User: The target is the major head protein from Lactobacillales, possibly just one domain of it, and the binder is an 86-residue minibinder. How does the starting design sit?
Target: MMTDRSKQMLRVYDKAGAKLAEGAQGTKDVQIPESNLKPDTTYNDGDFQVTYVEGTNESDKANVPGFKTAPATIAVAGVTMSQKTASMTVGATKQVTGNVNPENATDKLVTYVSSDEAVAKVAADGTITAVAPGTADITATTHDGGFSDKTTVTVTA
Starting binder: QFKGKRLRISAEDKDGNKVLVKLIGQEGDDYEFLVVTVSGKKQTARLDTMNFEEFEKMVKEKGLKLKEIEASDPELYERFLRILRQ

The predicted pose of the binder on its target:
């Protein structure tokens, strides 16, 4: 015997009976809205409840098993280059570092880009290689939030 | 609410998400589960109906690693434990 679930959906409620969300029609899942959850928090059996809905028919509520939410993430609020300027001779190398703020940010990944690779190149670790006389900016950009700061490199022969 | 046998399973999938499984019904050889997946800030409740073969397939596909199992019936405990520890 085939059961056609193409018209069904789930609803999720809090323990007071307020409807928090519905799943898409024809699906078997529903997301508990993040706005109804605190980070790093243990929720008990029945703090949330779900029903199965088909047309006008709604099942009895089933208690959602207790779970613990993930810790809060700490957002990046900025990045500061280790130095504002660098004076380099052709062939020299120097490492700069984009220091992410706050220091305990969850995602501290930084990428580096040179404004003129014919003048100065930068590796993924922030190592600058002076190529030819001129001026180039080395920009650090955070993965989280897209914050940036730069070091201005002057290369001389 | 299902008032028969209790079964609760806590596991971790291959991606490190927490997966909580609660038995909420049974019809013949089919078990109705409420499955909660905790993935970062997202908590998704899903209703699944499965027999033992389908449950075993889900365990293998998700790479579920058992953390805790509780059952009111020793036979349910042993059958599901065997699948989860295979």
């Amino acid at each position: 015997m085939m059961t056609d679930r193409s018209k069904q959906m789930l609803r999720v409620y809090d323990k007071a009976g307020a409807k928090l969300a519905e799943g898409a029609q024809g699906t078997k899942d529903v997301q508990i809205p993040e706005s109804n959850l605190k980070p790093d928090t243990t929720y008990n059996d029945g703090d949330f409840q779900v029903t199965y809905v088909e047309g006008t028919n709604e099942s009895d509520k089933a208690n959602v098993p207790g779970f613990k939410t993930a810790p809060a993430t700490i957002a990046v609020a900025g990045v500061t280059m280790s130095q504002k300027t660098a004076s380099m001779t052709v062939g020299a190398t120097k490492q700069v570092t984009g220091n992410v703020n706050p220091e305990n940010a969850t995602d501290k990944l930084v990428t580096y880009v040179s404004s003129d690779e014919a003048v100065a190149k930068v590796a993924a670790d922030g190592t600058i290689t002076a190529v030819a006389p001129g001026t180039a900016d080395i920009t650090a950009t955070t993965h989280d939030g897209g914050f940036s700061d730069k070091t201005t490199v002057t290369v001389t022969a | 609410q299902f008032k028969g046998k209790r079964l609760r399973i806590s596991a971790e999938d291959k991606d490190g998400n927490k997966v909580l499984v609660k038995l909420i019904g049974q019809e013949g050889d089919d078990y109705e589960f409420l499955v909660v997946t905790v993935s970062g800030k997202k908590q998704t409740a899903r209703l699944d109906t499965m027999n033992f073969e389908e449950f075993e397939k889900m365990v293998k596909e998700k790479g579920l690693k058992l953390k805790e199992i509780e059952a009111s019936d020793p036979e349910l405990y042993e059958r599901f434990l065997r699948i989860l520890r295979q």

Expert: All structures and binding effects discussed here are computed predictions; none has been measured. The binder lays its strands against the target. In its strand 4, the backbones of A45 and L47 hydrogen-bond with those of target V30 and K28, and Q43, in the loop just before, pairs the same way with target I32. L47 also rests on target L10 and Y52, while R46 forms a salt bridge with target D29. On neighboring strands, L20 and V38 touch target F67, V36 touches target P65, and L34 covers target V50, V64 and P65. At one side, R8 forms a salt bridge with target D45, and K22 hydrogen-bonds to the backbone of target N63. This design is the first parent.

User: What does R8→S/K22→A do?

Expert: This variant is a poorer predicted binder, so the parent stays. R8 loses its salt bridge with target D45, because S8 makes no lasting contact. A22 still touches target P65 but gives up the hydrogen bond to N63. A likely reason is that two short, uncharged side chains offer nothing to the acidic D45, though the pair can't be split into separate effects.

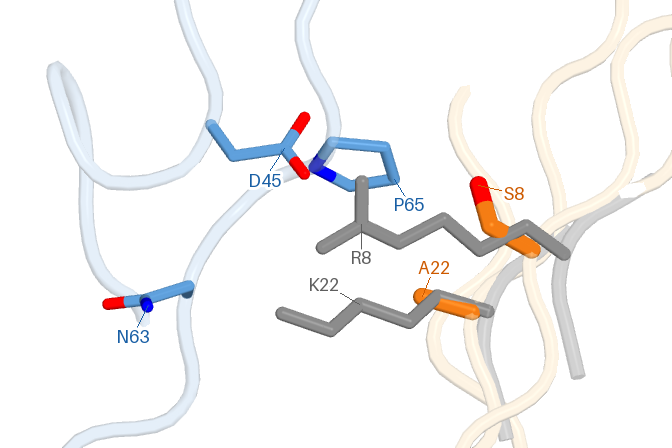
R8→S/K22→A in close-up, with the old side chains in gray, the new ones in orange and target D45, N63 and P65 in blue. Each close-up shows one of several predicted models, with close polar atoms joined by dashes; the text follows the consensus of the predictions, so the two can differ.

User: And R8→K/K41→I, on the same parent?

Expert: Predicted binding is reduced, and the parent is kept. K8 preserves the salt bridge with target D45. In the loop before strand 4, K41 lies against target E34, whereas I41 moves to target P39. G40 gains a backbone hydrogen bond with target A70, but L34 loses target V64. Isoleucine has no charge to offer E34, which may be part of the cost.

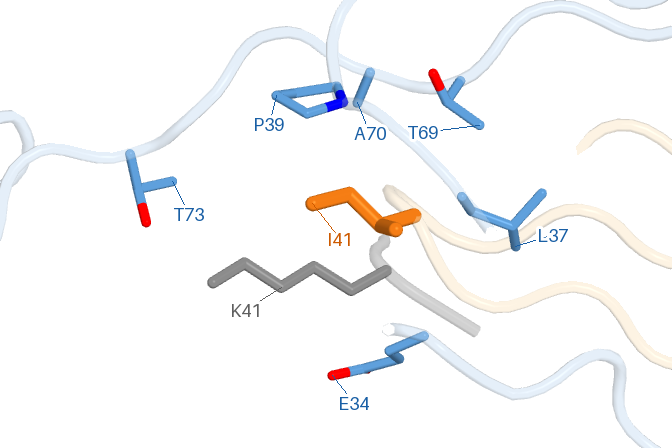
The K41→I change in close-up, with target E34, L37, P39, T69, A70 and T73.

User: What about R8→N/K22→E?

Expert: It is expected to be a much weaker binder, so nothing carries forward. N8 drops the salt bridge with target D45, and E22 only grazes target N63 and P65, where K22 had a hydrogen bond and a firm contact. L20 also comes away from target F67. The probable problem is charge: two basic residues near an acidic one are replaced by a neutral and an acidic one.

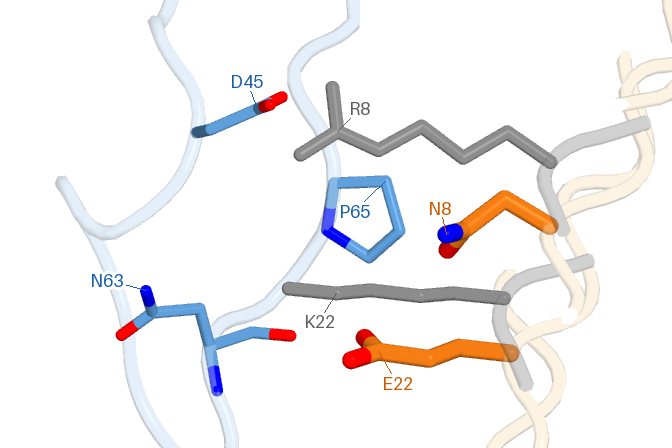
R8→N/K22→E in close-up, with target D45, N63 and P65.

User: Now K41→R/Q43→R, both in the loop before strand 4.

Expert: The variant is predicted to be harmful, and the parent remains. On paper the loop gains: R41 adds a salt bridge with target E34, and R43 keeps its contacts with target I32, L37 and F67 while adding a hydrogen bond to the backbone of K68. The one listed loss is V38's contact with target F67. These contacts don't really explain the result.

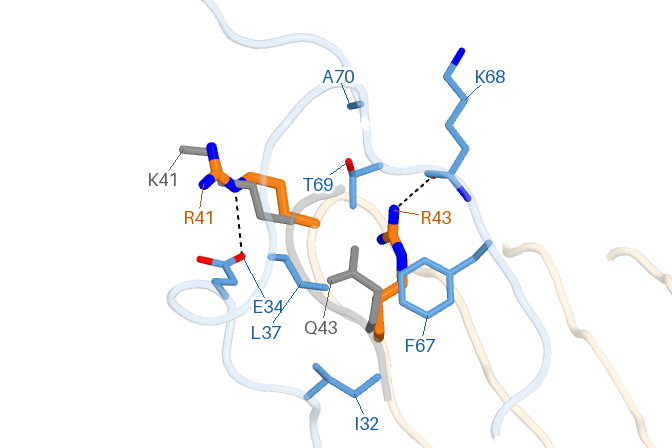
K41→R/Q43→R in close-up, with target I32, E34, L37, F67, K68, T69 and A70.

User: How does L34→F/Q43→L fare?

Expert: It is a poorer predicted binder, so the parent is unchanged. The whole binder shifts. F34 trades target V64 and P65 for Y52 and A62, and L43 leaves L37 and F67 for a greasy group including target V12, V50 and V64. Meanwhile L20 loses target F67, and K22 loses both N63 and P65. The bulkier phenylalanine may no longer fit the original placement, but Q43→L could equally be responsible.

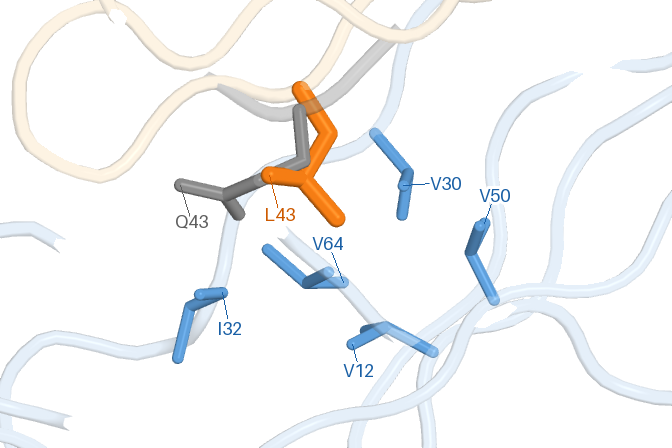
The Q43→L change, with the old binder laid onto the new pose and target V12, V30, I32, V50 and V64 shown.

User: Next, Q1→F/V36→Y.

Expert: This one is predicted to destabilize the complex strongly, and it is dropped. Q1 hardly meets target D60 in the parent, while F1 settles on target Y52, E58 and S59. V36, in the middle of strand 3, leaves target P65, and Y36 lies on V64 instead. The pose shifts, costing L20 its contact with F67 and K22 its contact with P65. Tyrosine is much larger than valine, so crowding at 36 is a reasonable suspicion.

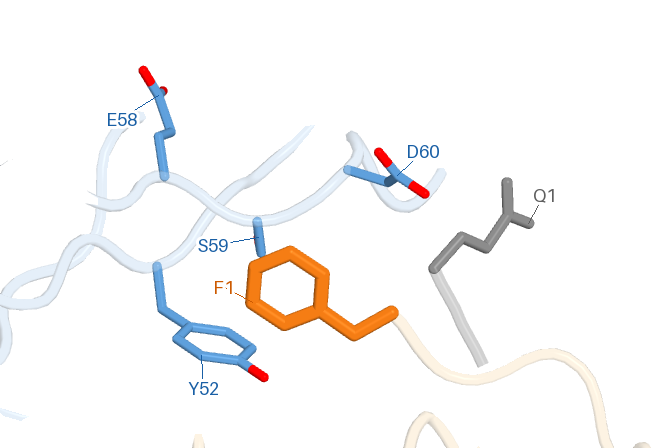
The Q1→F change, with the old binder laid onto the new pose and target Y52, E58, S59 and D60 shown.

User: Q1→S/K41→N?

Expert: Predicted binding is reduced, and the parent holds. S1 touches nothing lasting, but Q1 did little either. N41 only brushes target E34 and A70, where K41 had a real contact with E34. E27 picks up target M1. Asparagine is shorter than lysine and uncharged, which plausibly weakens its hold near E34.

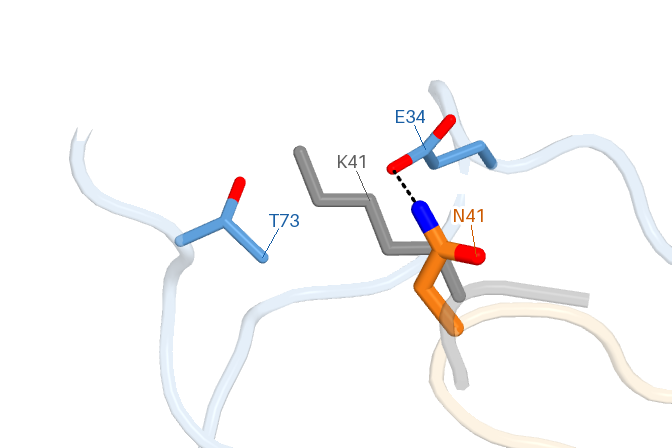
The K41→N change in close-up, with target E34 and T73.

User: What about A45→G/L47→V, in the strand that pairs with the target?

Expert: It is expected to be a far weaker binder, so the parent stays. The model finds no placement it can trust, so there are no new contacts to read. In the parent, both residues pair with the target through their backbones, and L47 also covers target L10 and Y52. Valine is smaller than leucine and would probably cover less of that oily patch; glycine's share is unknown.

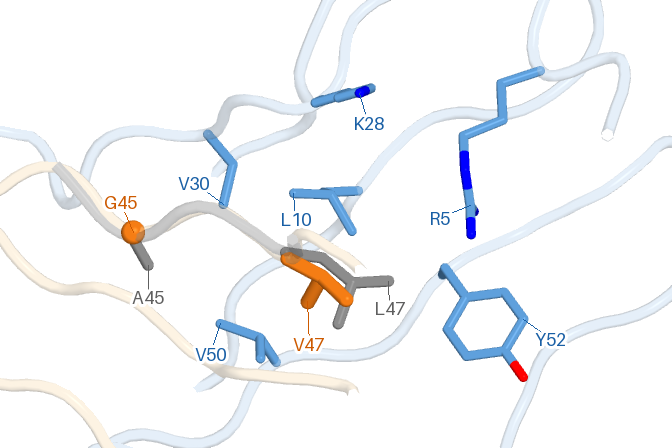
A45→G/L47→V in close-up, with target R5, L10, K28, V30, V50 and Y52.

User: L47→E/D48→N?

Expert: The variant is a poorer predicted binder, and neither change is kept. E47 holds its backbone hydrogen bond with target K28, adds a salt bridge to it and stays on Y52, but loses L10. N48 has no steady contact, and D48 had only a slight one with K28. K22 also loses its hydrogen bond to N63. A charged side chain is a poor match for an oily neighbor like L10, which may outweigh the new salt bridge.

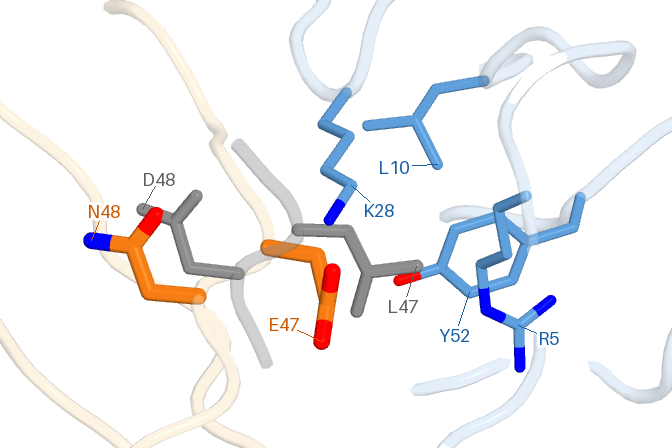
L47→E/D48→N in close-up, with target R5, L10, K28 and Y52.

User: And K22→Q/V36→A?

Expert: It is predicted to be very harmful, so the parent is retained. Again the model gives no placement worth reading. What is at stake is K22's hydrogen bond to the backbone of target N63 and the contacts both residues make with target P65. Alanine presents less oily surface than valine, a possible contributor, but the two changes aren't separated.

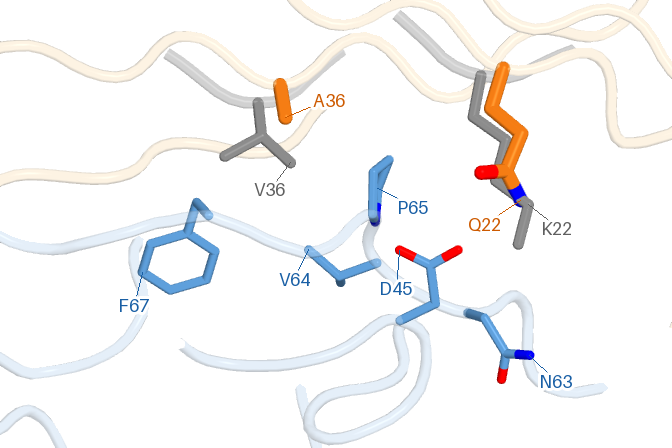
K22→Q/V36→A in close-up, with target D45, N63, V64, P65 and F67.

User: L20→I/T44→E?

Expert: This is a better predicted binder and becomes the new parent, carrying both changes. I20 sits on target P65 instead of F67, while V36 now reaches F67. E44 lies uncomfortably near target D29, which is also acidic, but hydrogen-bonds to target Q31. R8 gains a hydrogen bond to the backbone of G66, and K22 loses the one to N63. The bond to Q31 may outweigh the clash of charges, though I20 could matter as much.

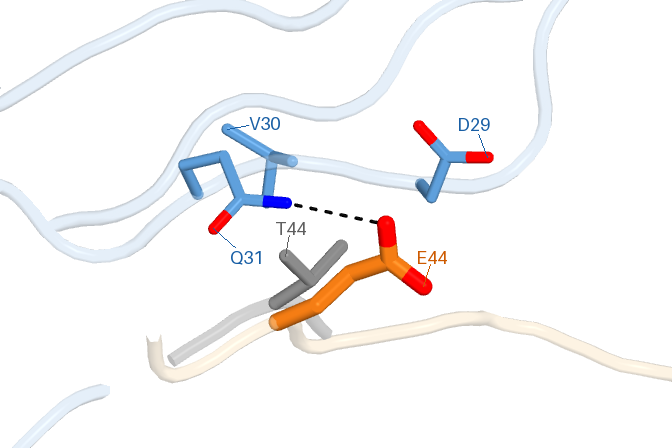
The T44→E change in close-up, with target D29, V30 and Q31.

User: On that parent, K22→A/G40→N?

Expert: Predicted binding is improved, and both changes join the parent. K22 has a salt bridge with target D45 here; A22 gives it up but stays on P65. Residue 40 barely meets target A70 either way. The pose shifts: E32 gains a hydrogen bond and a packing contact with target Y52, and Q43 reaches P39 while losing its backbone bond with I32. K41 leaves E34. E32's new contacts may compensate for the losses, but neither change can be credited alone.

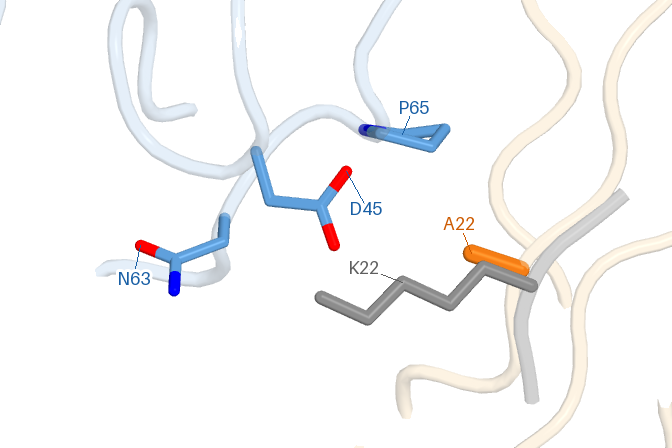
The K22→A change in close-up, with target D45, N63 and P65.

User: D30→I/T49→I on this parent?

Expert: Predicted binding is essentially unchanged, so the parent stays. D30 hydrogen-bonds to the backbone of target M1, and I30 loses that contact. I49 keeps target L10, Y52 and the backbone bond with K28, but not T49's side-chain hydrogen bond to Y52. L47 gains V50. Retained oily contacts at 49 may soften the polar losses.

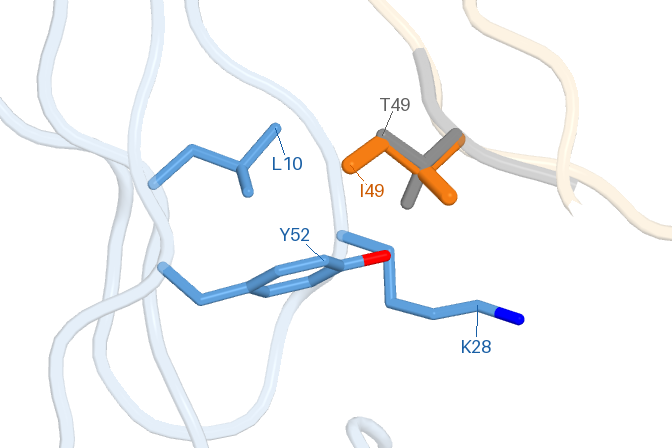
The T49→I change in close-up, with target L10, K28 and Y52.

User: D30→E/D48→S?

Expert: The variant is predicted to be harmless but no improvement, so it isn't adopted. E30 loses target M1, even though it keeps the acidic charge. D48 sits near target D29, like charge against like, and S48 hydrogen-bonds to D29 instead. Probably neither contact carries much weight.

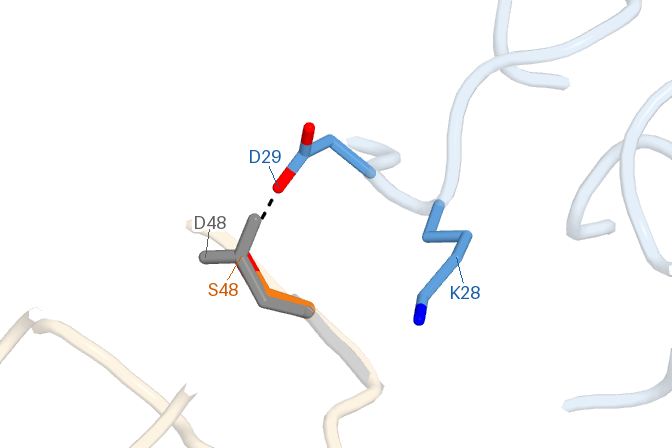
The D48→S change in close-up, with target K28 and D29.

User: I9→V/D48→S?

Expert: There is no real change in predicted binding, and the parent is kept. Residue 9 has no steady target contact before or after. S48 again swaps the like-charge approach for a hydrogen bond to D29, and I20 gains F67. The contacts look slightly better, yet they don't translate into a predicted gain.

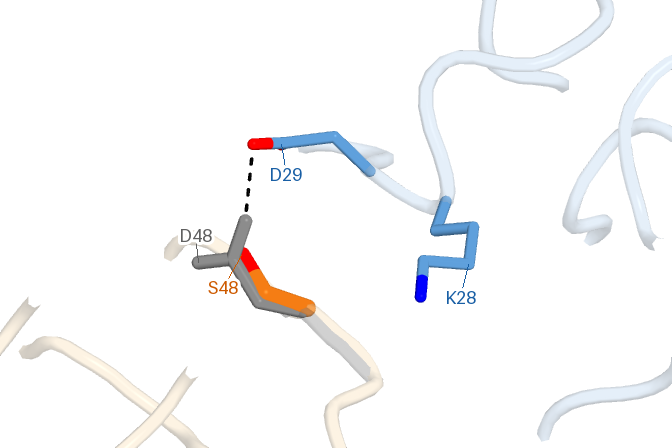
The D48→S change in close-up, made alongside I9→V, with target K28 and D29.

User: D30→E/K67→L?

Expert: It is expected to bind about as well as the parent, which therefore stands. E30 loses target M1 once more, and residue 67 touches the target in neither version. The M1 contact is probably a minor one.

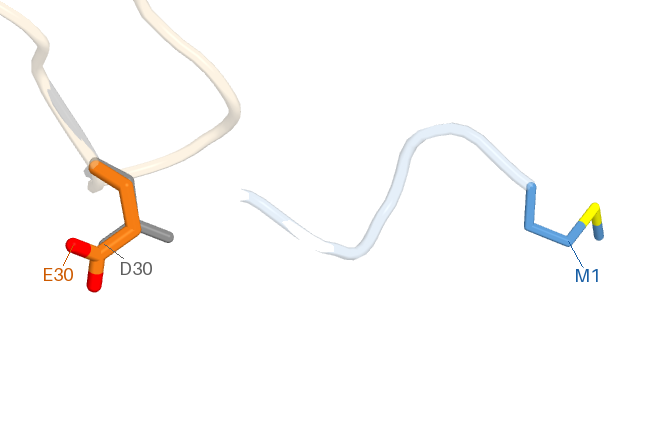
The D30→E change in close-up, with target M1.

User: Which design comes out best overall?

Expert: The best is the parent carrying L20→I/K22→A/G40→N/T44→E, a far better predicted binder than the start.
Final binder: QFKGKRLRISAEDKDGNKVIVALIGQEGDDYEFLVVTVSNKKQEARLDTMNFEEFEKMVKEKGLKLKEIEASDPELYERFLRILRQ
Its strand 4 now pairs A45, L47 and T49 with target I32, V30 and K28. E44, despite arriving with an improvement, has no listed contact in this final pose.

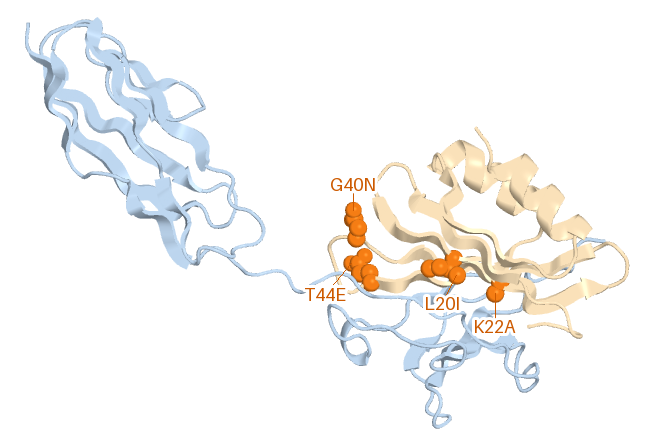
The whole final complex, with the target in pale blue, the binder in pale orange and the side chains that differ from the start as orange spheres.

User: So what does this target want from a binder?

Expert: The predictions favor a strand that pairs with target residues 28 to 32, with oily side chains beside it. Position 47 suits leucine: valine and glutamate both come with losses, though always alongside another change. Position 36 seems to need a mid-sized oily residue, since variants with tyrosine or alanine there fare far worse. L34 and V38 add oily cover over target V50, V64, P65 and F67, and isoleucine is accepted at 20.

Around target D45, keeping R8 looks prudent, as every variant that replaces it does worse. Position 22 depends on context: alanine accompanies a loss beside R8→S but a gain in the later parent. Glutamate there is best avoided near D45, and glutamine also comes with a large loss. In the loop, K41 and Q43 are safest left alone, although the reason is unclear, because even replacements that add contacts are predicted to bind less well.

Positions 30 and 48 tolerate the changes tried in the later parent, so they offer freedom rather than gain. The broader lesson is to protect the oily center and strand pairing first, and not to assume that one more salt bridge or hydrogen bond will improve predicted binding.